Antibody substitutions against a Bacillota pathogenicity island protein

The target is a pathogenicity island protein from Bacillota, or possibly one domain of it. The binder, an antibody Fv, sits mainly on a helical stretch near the target's C terminus and the loops nearby. All structures and binding outcomes here are computational estimates, and none has been measured.

Target sequence: MSQVKSKFAEIPTHYDTKDVCRIVNIKQHMLYMKHGLFPVDMYYSKGLLVYVYDKAESEECYKKWCERTLE

Starting design: VH: QVQLQQSGPGLVKPSQTLSLTCGISGDSITRIGIFWNWLRQSPSRGLEWLGRTFIFVSVHNDYAVSMKSRITINPDTSRNQFSLQLNSVTPEDTAVYYCARSILSEFDDPSTALDVWGRGTLVTVSS VL: QSVLTQPPSASGTPGQRVTISCSGSSSNIEDTDVNWYQQVPGKPPKLLIYYNNQRASGVSDRFSGSKSGTSASLAISGLQSEDEADYYCEAQISGSPEAVFGGGTKLTVL

Structure prediction before any mutation:
């Protein structure tokens, strides 16, 4: 039986709030990854999967998401 | 509990610049997922969205296509407020101007809804 | 001229159900989400319905929204005199953050 291995095993679990953005929107997350962004961490909280992104790296995608032009 | 307080002159002469300010209490202009909007309402044109500002790393602005050449919206993080400047006004710019907050939806689409409104400021453009 | 089309007026008697329509196109209502606002004379608009059918906080369950294709509808059941107001639909333009509004519907409670 083969085992799938996590790509997040070495991602830090503590972040300064000013350095990251936390999102819970699955479509937003999938579009970020399509554009070459990868979360620095993911965790479960209060019934939601939370995706943690580097804020500065995500600025362009966040802008396009809010403009409704991220595809 | 969130409140928006508008201020600015109610009379502006043609060709001058309309300037309004919206103060925010009970929320922060830097809160992620929140947008700070200006709208206006007149009997002849109804409700019109003029544009918005939000801060994510840097300042971002979106403007209505019809307004892009004349409008500027600026956030002021130190005073927790945002402003509207509309250049080269004509009598057709006479309207009640509103500032309003909108929230980015957590649903599948990046939908927004205007959930908090200022009381409105009548601006008359007349010589 | 508004991008979204609403009837200029609607009426009903206390206790009845009234619907207000909002017609748009594939480039706004169909592709985006519809919000509804109530405006009592002399007051700013107040959010009633967002994301097509979600009630804003504190809004009575007598208000409901729906969307089908290029059209949306606001329904008010158990009509009351305080429901007398102007009602506006709003959507965004496809591929844009720009909001567009209907021309408004003046609801009279007879």
């Amino acid at each position: 039986m083969s085992q799938v291995k996590s790509k997040f095993a070495e991602i830090p679990t503590h972040y300064d709030t000013k350095d990251v953005c936390r999102i819970v929107n699955i479509k937003q997350h999938m579009l970020y990854m399509k554009h070459g962004l990868f979360p620095v961490d993911m965790y479960y909280s209060k019934g939601l999967l939370v995706y943690v992104y580097d804020k500065a790296e995500s600025e362009e995608c966040y802008k396009k998401w809010c403009e409704r032009t991220l595809e | 509990q969130v409140q928006l307080q508008q201020s600015g002159p109610g009379l502006v002469k043609p060709s001058q610049t309309l300037s309004l300010t919206c103060g925010i209490s009970g929320d922060s202009i830097t809160r992620i997922g929140i947008f700070w909007n200006w709208l206006r309402q007149s009997p002849s044109r109804g409700l019109e969205w003029l544009g918005r500002t939000f801060i994510f790393v840097s300042v971002h602005n979106d403007y209505a296509v019809s307004m892009k050449s004349r409008i500027t919206i600026n956030p002021d993080t130190s005073r927790n407020q945002f402003s509207l400047q509309l250049n080269s006004v004509t009598p057709e710019d006479t309207a009640v101007y509103y500032c309003a907050r909108s929230i980015l939806s957590e649903f599948d689409d990046p939908s927004t809804a205007l959930d908090v409104w200022g009381r409105g400021t009548l601006v008359t453009v007349s010589s | 001229q508004s991008v979204l089309t609403q009837p200029p007026s609607a009426s009903g008697t206390p206790g009845q159900r009234v619907t207000i329509s909002c017609s748009g196109s594939s480039s706004n209502i169909e592709d985006t989400d519809v919000n509804w606002y109530q405006q009592v004379p002399g007051k700013p608009p107040k959010l009633l319905i967002y994301y097509n059918n979600q009630r804003a906080s504190g809004v009575s369950d007598r208000f409901s929204g729906s969307k089908s294709g290029t059209s949306a509808s606001l329904a008010i059941s158990g009509l009351q005199s305080e429901d007398e107001a102007d009602y506006y639909c709003e959507a965004q333009i496809s591929g844009s953050p720009e909001a567009v509004f209907g021309g408004g519907t003046k609801l009279t409670v007879l």

Numbering runs sequentially along each chain rather than by an antibody scheme. Binder residues are marked heavy or light, and all others belong to the target. At the start, heavy CDR-H2 lies against K55, E59, Y62 and K63, CDR-H3 reaches N25 and W65, and the light chain meets E67 and R68. Each mutant is built on and compared with the working design, the best so far.

The first mutant combines F to L at heavy 56, D to G at heavy 108 and G to F at light 95. It is predicted to diminish binding sharply. Heavy L56 still rests on C21, K55, E59 and Y62, heavy G108 gains a backbone hydrogen bond to W65, and light F95 lies against T69. However, heavy R52 and light S96 lose hydrogen bonds to the backbones of C66 and E67, which may outweigh the gains.

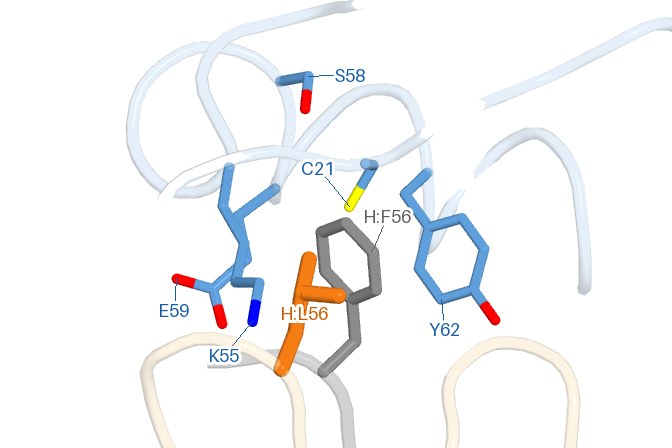
F to L at heavy 56 beside C21, K55, E59 and Y62, with the old side chain gray, the new one orange and target residues blue. Only one of the repeated predictions is pictured each time, with dashes for its possible hydrogen bonds; only those that persist from model to model count as bonds in the text.

Next come F to S at heavy 56, S to A at heavy 105 and S to R at light 96. This mutant underperforms badly in silico and cannot be placed reliably on the target. Heavy 105 had no stable contact and light 96 bound through its backbone, so losing the heavy F56 ring is a plausible cause, though not an isolated one.

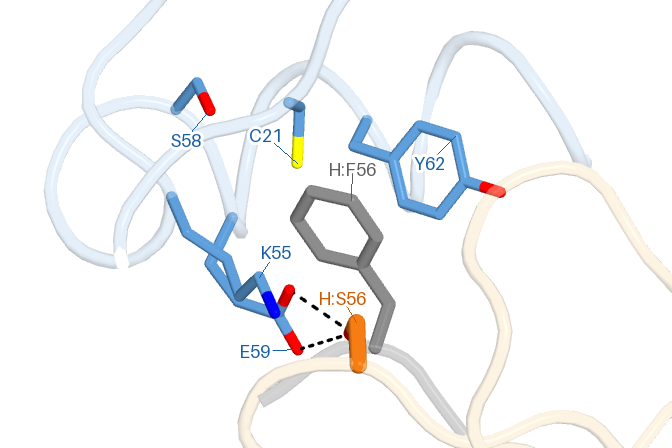
F to S at heavy 56, with target C21, K55, S58, E59 and Y62.

S to H at heavy 58, H to Q at heavy 60 and S to W at light 96 are together predicted to diminish binding greatly. No dependable complex emerges. Heavy S58 and heavy H60 both hydrogen-bonded to E59, and their replacements may not fit that carboxylate, although the bulky tryptophan could also interfere near E67.

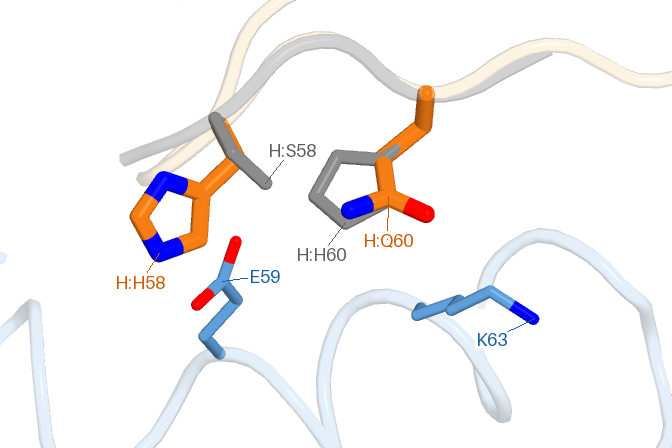
H to Q at heavy 60 and S to H at heavy 58, overlaid on the earlier pose near E59 and K63.

With I to T at heavy 32, D to G at heavy 108 and T to W at light 32, the mutant outperforms in silico and becomes the working design. Heavy T32 only grazes Y62, where isoleucine packed, but light W32 offers R68 a broad ring, a good partner for a guanidinium group. In CDR-H3, heavy G108 hydrogen-bonds to W65 through its backbone, heavy D109 bonds to N25, and heavy P110 reaches C66. No single substitution can take the credit.

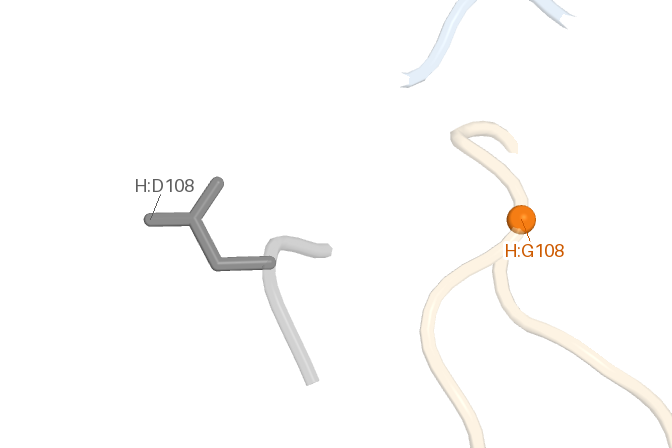
D to G at heavy 108, with the old binder overlaid on the new pose and no target residue near enough to draw.

A mutant carrying F to V at heavy 56, L to M at heavy 104 and F to D at heavy 107 is predicted to diminish binding. Heavy V56 falls short of C21, and heavy M104 loosens the contact with Y62. Heavy D107 keeps the backbone bond to N25 but gives up the ring's contact with V24 and L48. Lost hydrophobic burial probably explains the drop.

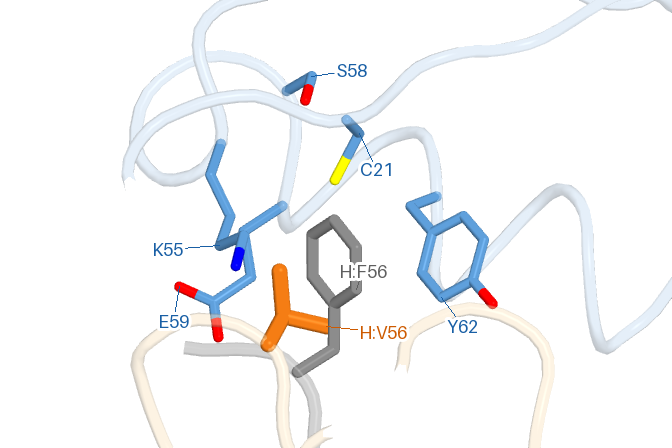
F to V at heavy 56, shown with C21, K55, E59 and Y62.

Pairing F to Y at heavy 56 with two reversions, T to I at heavy 32 and W to T at light 32, leaves predicted binding about level. Heavy Y56 keeps the ring's contacts and adds a hydrogen bond to target S58. Heavy I32 nestles against C21, K55 and Y62, and light T32 still meets R68. Gains and losses may cancel, and the working design stands.

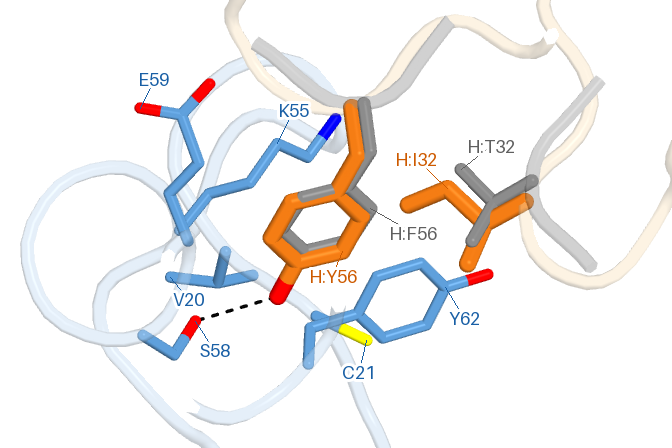
F to Y at heavy 56 and T to I at heavy 32, near C21, K55, target S58 and Y62.

F to L at heavy 54, S to T at heavy 111 and S to P at light 96 give a mutant that underperforms by a wide margin in silico. Heavy L54 still contacts Y62, while the other two positions lose only marginal contacts. CDR-H3 shifts, trading its hydrogen bonds to N25 and W65 for a different bond to N25 and a salt bridge to K27. These contacts do not readily explain so large a fall.

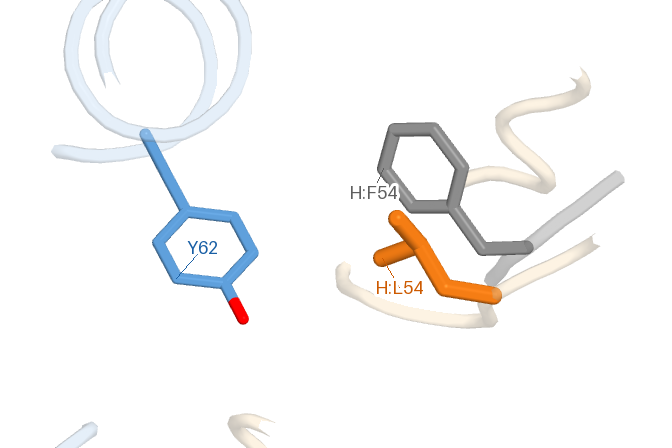
F to L at heavy 54, next to Y62.

Predicted binding hardly moves with H to L at heavy 60, G to S at heavy 108 and W to D at light 32, so none is kept. Heavy L60 stays on K63 but cannot hydrogen-bond to E59, which picks up the backbone of heavy V57. Heavy S108 bonds to N25 instead of W65, and light D32 replaces packing with a salt bridge to R68. That arginine seems to accept either a ring or an acid.

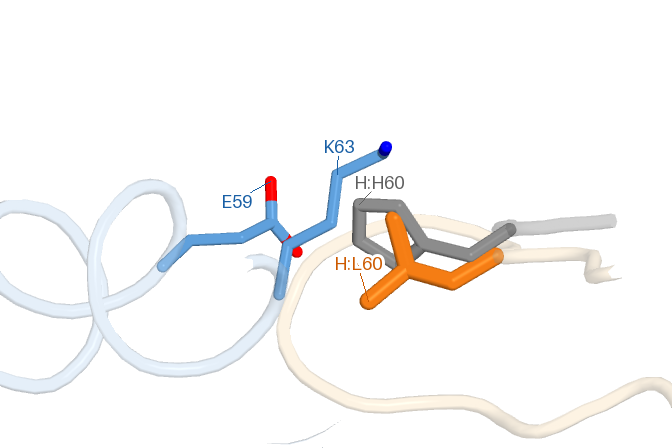
H to L at heavy 60, beside E59 and K63.

On its own, F to D at heavy 56 is predicted to diminish binding severely. The model finds no convincing placement, and here the responsible substitution is clear. Aspartate probably fails because it strips the cover from C21 and Y62 while bringing negative charge close to E59.

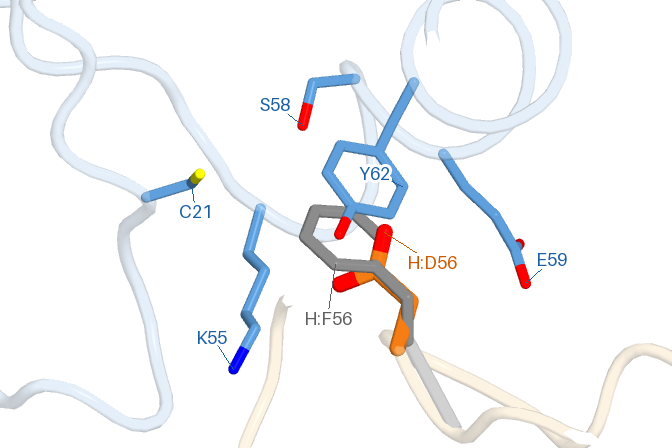
F to D at heavy 56, overlaid on the earlier pose with C21, K55, E59 and Y62.

The combination of F to P at heavy 35, D to R at light 33 and G to A at light 95 underperforms heavily in silico. Its position on the target is uncertain. Proline removes the ring that lay on C66 and may distort the heavy chain, while light R33 puts a like charge where a salt bridge held R68. Light G95 had only brushed E67 and T69.

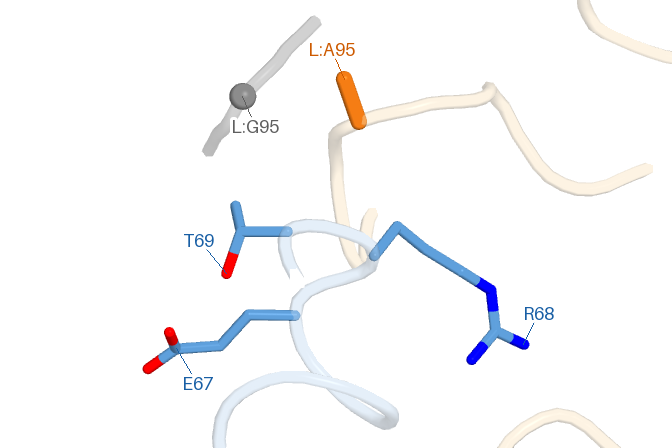
G to A at light 95, near E67, R68 and T69.

For F to L at heavy 54, D to Y at heavy 109 and P to I at heavy 110, the prediction is greatly diminished binding. No reliable pose forms. The original residues contacted Y62, N25 and the patch around W65, C66 and R68, respectively. Losing the proline may also loosen CDR-H3, but the effects cannot be separated.

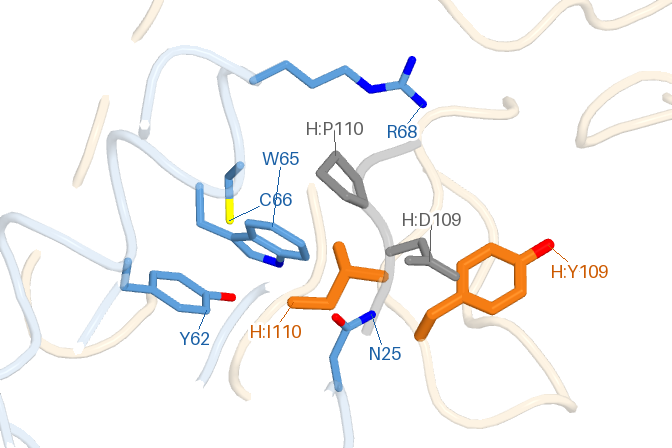
P to I at heavy 110 and D to Y at heavy 109, overlaid on the earlier pose near N25, W65, C66 and R68.

D to H at light 33 alone performs much like the working design in silico and is set aside. The salt bridge to R68 disappears, as does the bond from heavy D109 to N25. Neither seems essential, perhaps because R68 and N25 have other partners.

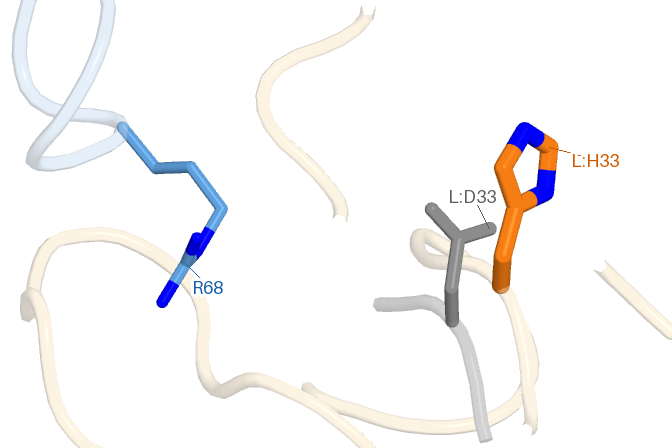
D to H at light 33, with R68.

G to R at light 95, also alone, is predicted to boost binding and enters the working design. Where glycine only skimmed the surface, arginine forms a salt bridge with E71 and a backbone hydrogen bond with R68. Its length and positive charge appear well suited to the target's acidic C-terminal residue.

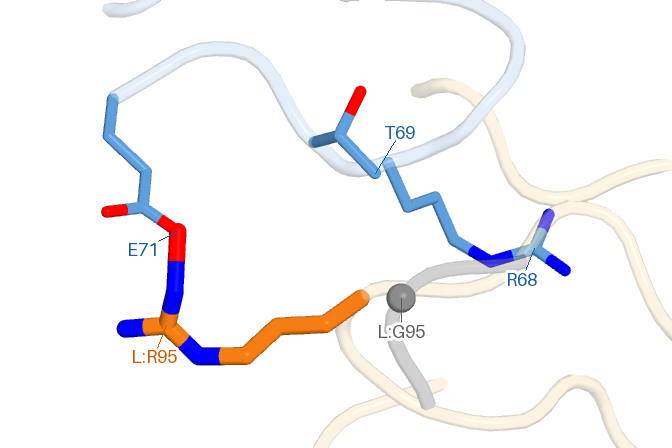
G to R at light 95, alongside R68, T69 and E71.

Adding F to Y at heavy 56, G back to D at heavy 108 and D to K at light 31 yields a mutant that outperforms in silico, and all three carry forward. Heavy Y56 again adds a hydrogen bond to target S58, and heavy D108 takes over from heavy F107 in bonding to N25, leaving W65. Heavy T32 now bonds to K55, while light 31 has no stable contact before or after. The hydroxyl may help, but its earlier appearance brought no net gain, so credit stays with the set.

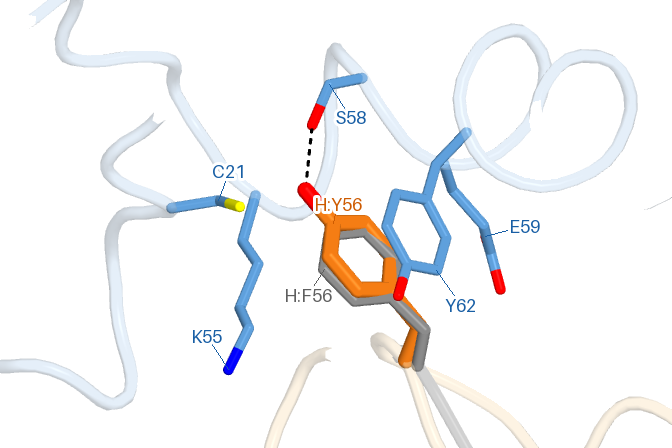
F to Y at heavy 56, among C21, K55, target S58, E59 and Y62.

R to G at heavy 52, E to W at heavy 106 and E to Y at light 98 are predicted to diminish binding steeply. The three lose their hydrogen bonds to C66, N25 and R68, respectively, and heavy W106 merely brushes V24 and N25. Light R95 also parts from E71. Weakened polar anchoring across the site is the likely cause.

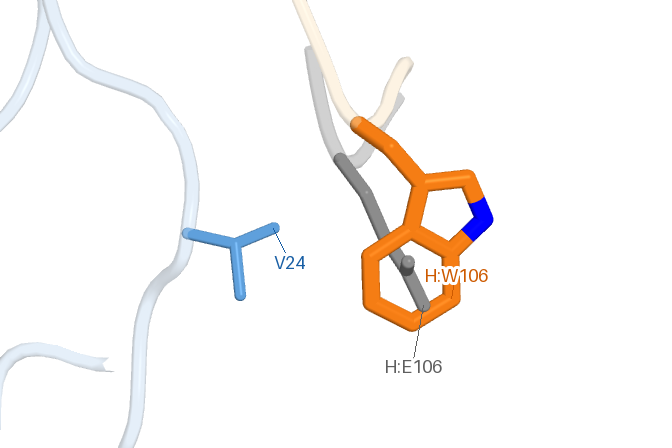
E to W at heavy 106, near V24.

The best design overall is therefore the working design going into that mutant. It differs from the start by I to T at heavy 32, F to Y at heavy 56, D to K at light 31, T to W at light 32 and G to R at light 95. It far outperforms the start in silico, with a confidently modelled interface.

Final design: VH: QVQLQQSGPGLVKPSQTLSLTCGISGDSITRTGIFWNWLRQSPSRGLEWLGRTFIYVSVHNDYAVSMKSRITINPDTSRNQFSLQLNSVTPEDTAVYYCARSILSEFDDPSTALDVWGRGTLVTVSS VL: QSVLTQPPSASGTPGQRVTISCSGSSSNIEKWDVNWYQQVPGKPPKLLIYYNNQRASGVSDRFSGSKSGTSASLAISGLQSEDEADYYCEAQISRSPEAVFGGGTKLTVL

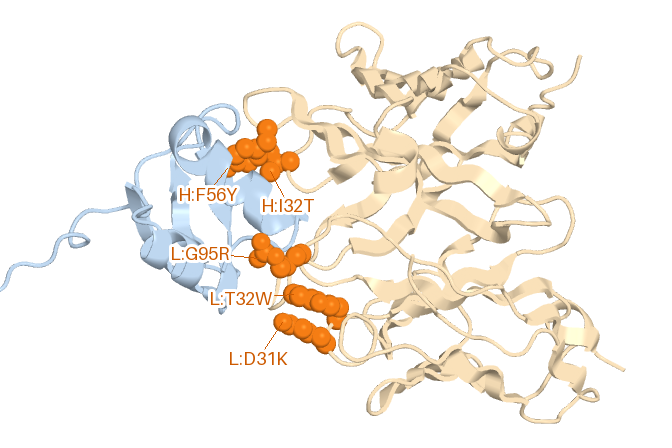
The final complex, with the target pale blue, the binder pale orange and side chains that differ from the start as orange spheres.

For this target, the predictions favor an aromatic ring at heavy 56, over C21, K55, E59 and Y62, and a long positive side chain at light 95, reaching E71. Less directly, they support hydrophobic residues at heavy 35, 54, 104 and 107, proline at heavy 110, arginine at heavy 52 for the backbone of C66, and hydrogen bonding to E59 from heavy 58. Heavy 60 and 108 and light 32 and 33 look more tolerant. Above all, they argue against aspartate at heavy 56. Smaller side chains there, and replacements for serine at light 96, also accompany predicted losses, although only in combination with other substitutions.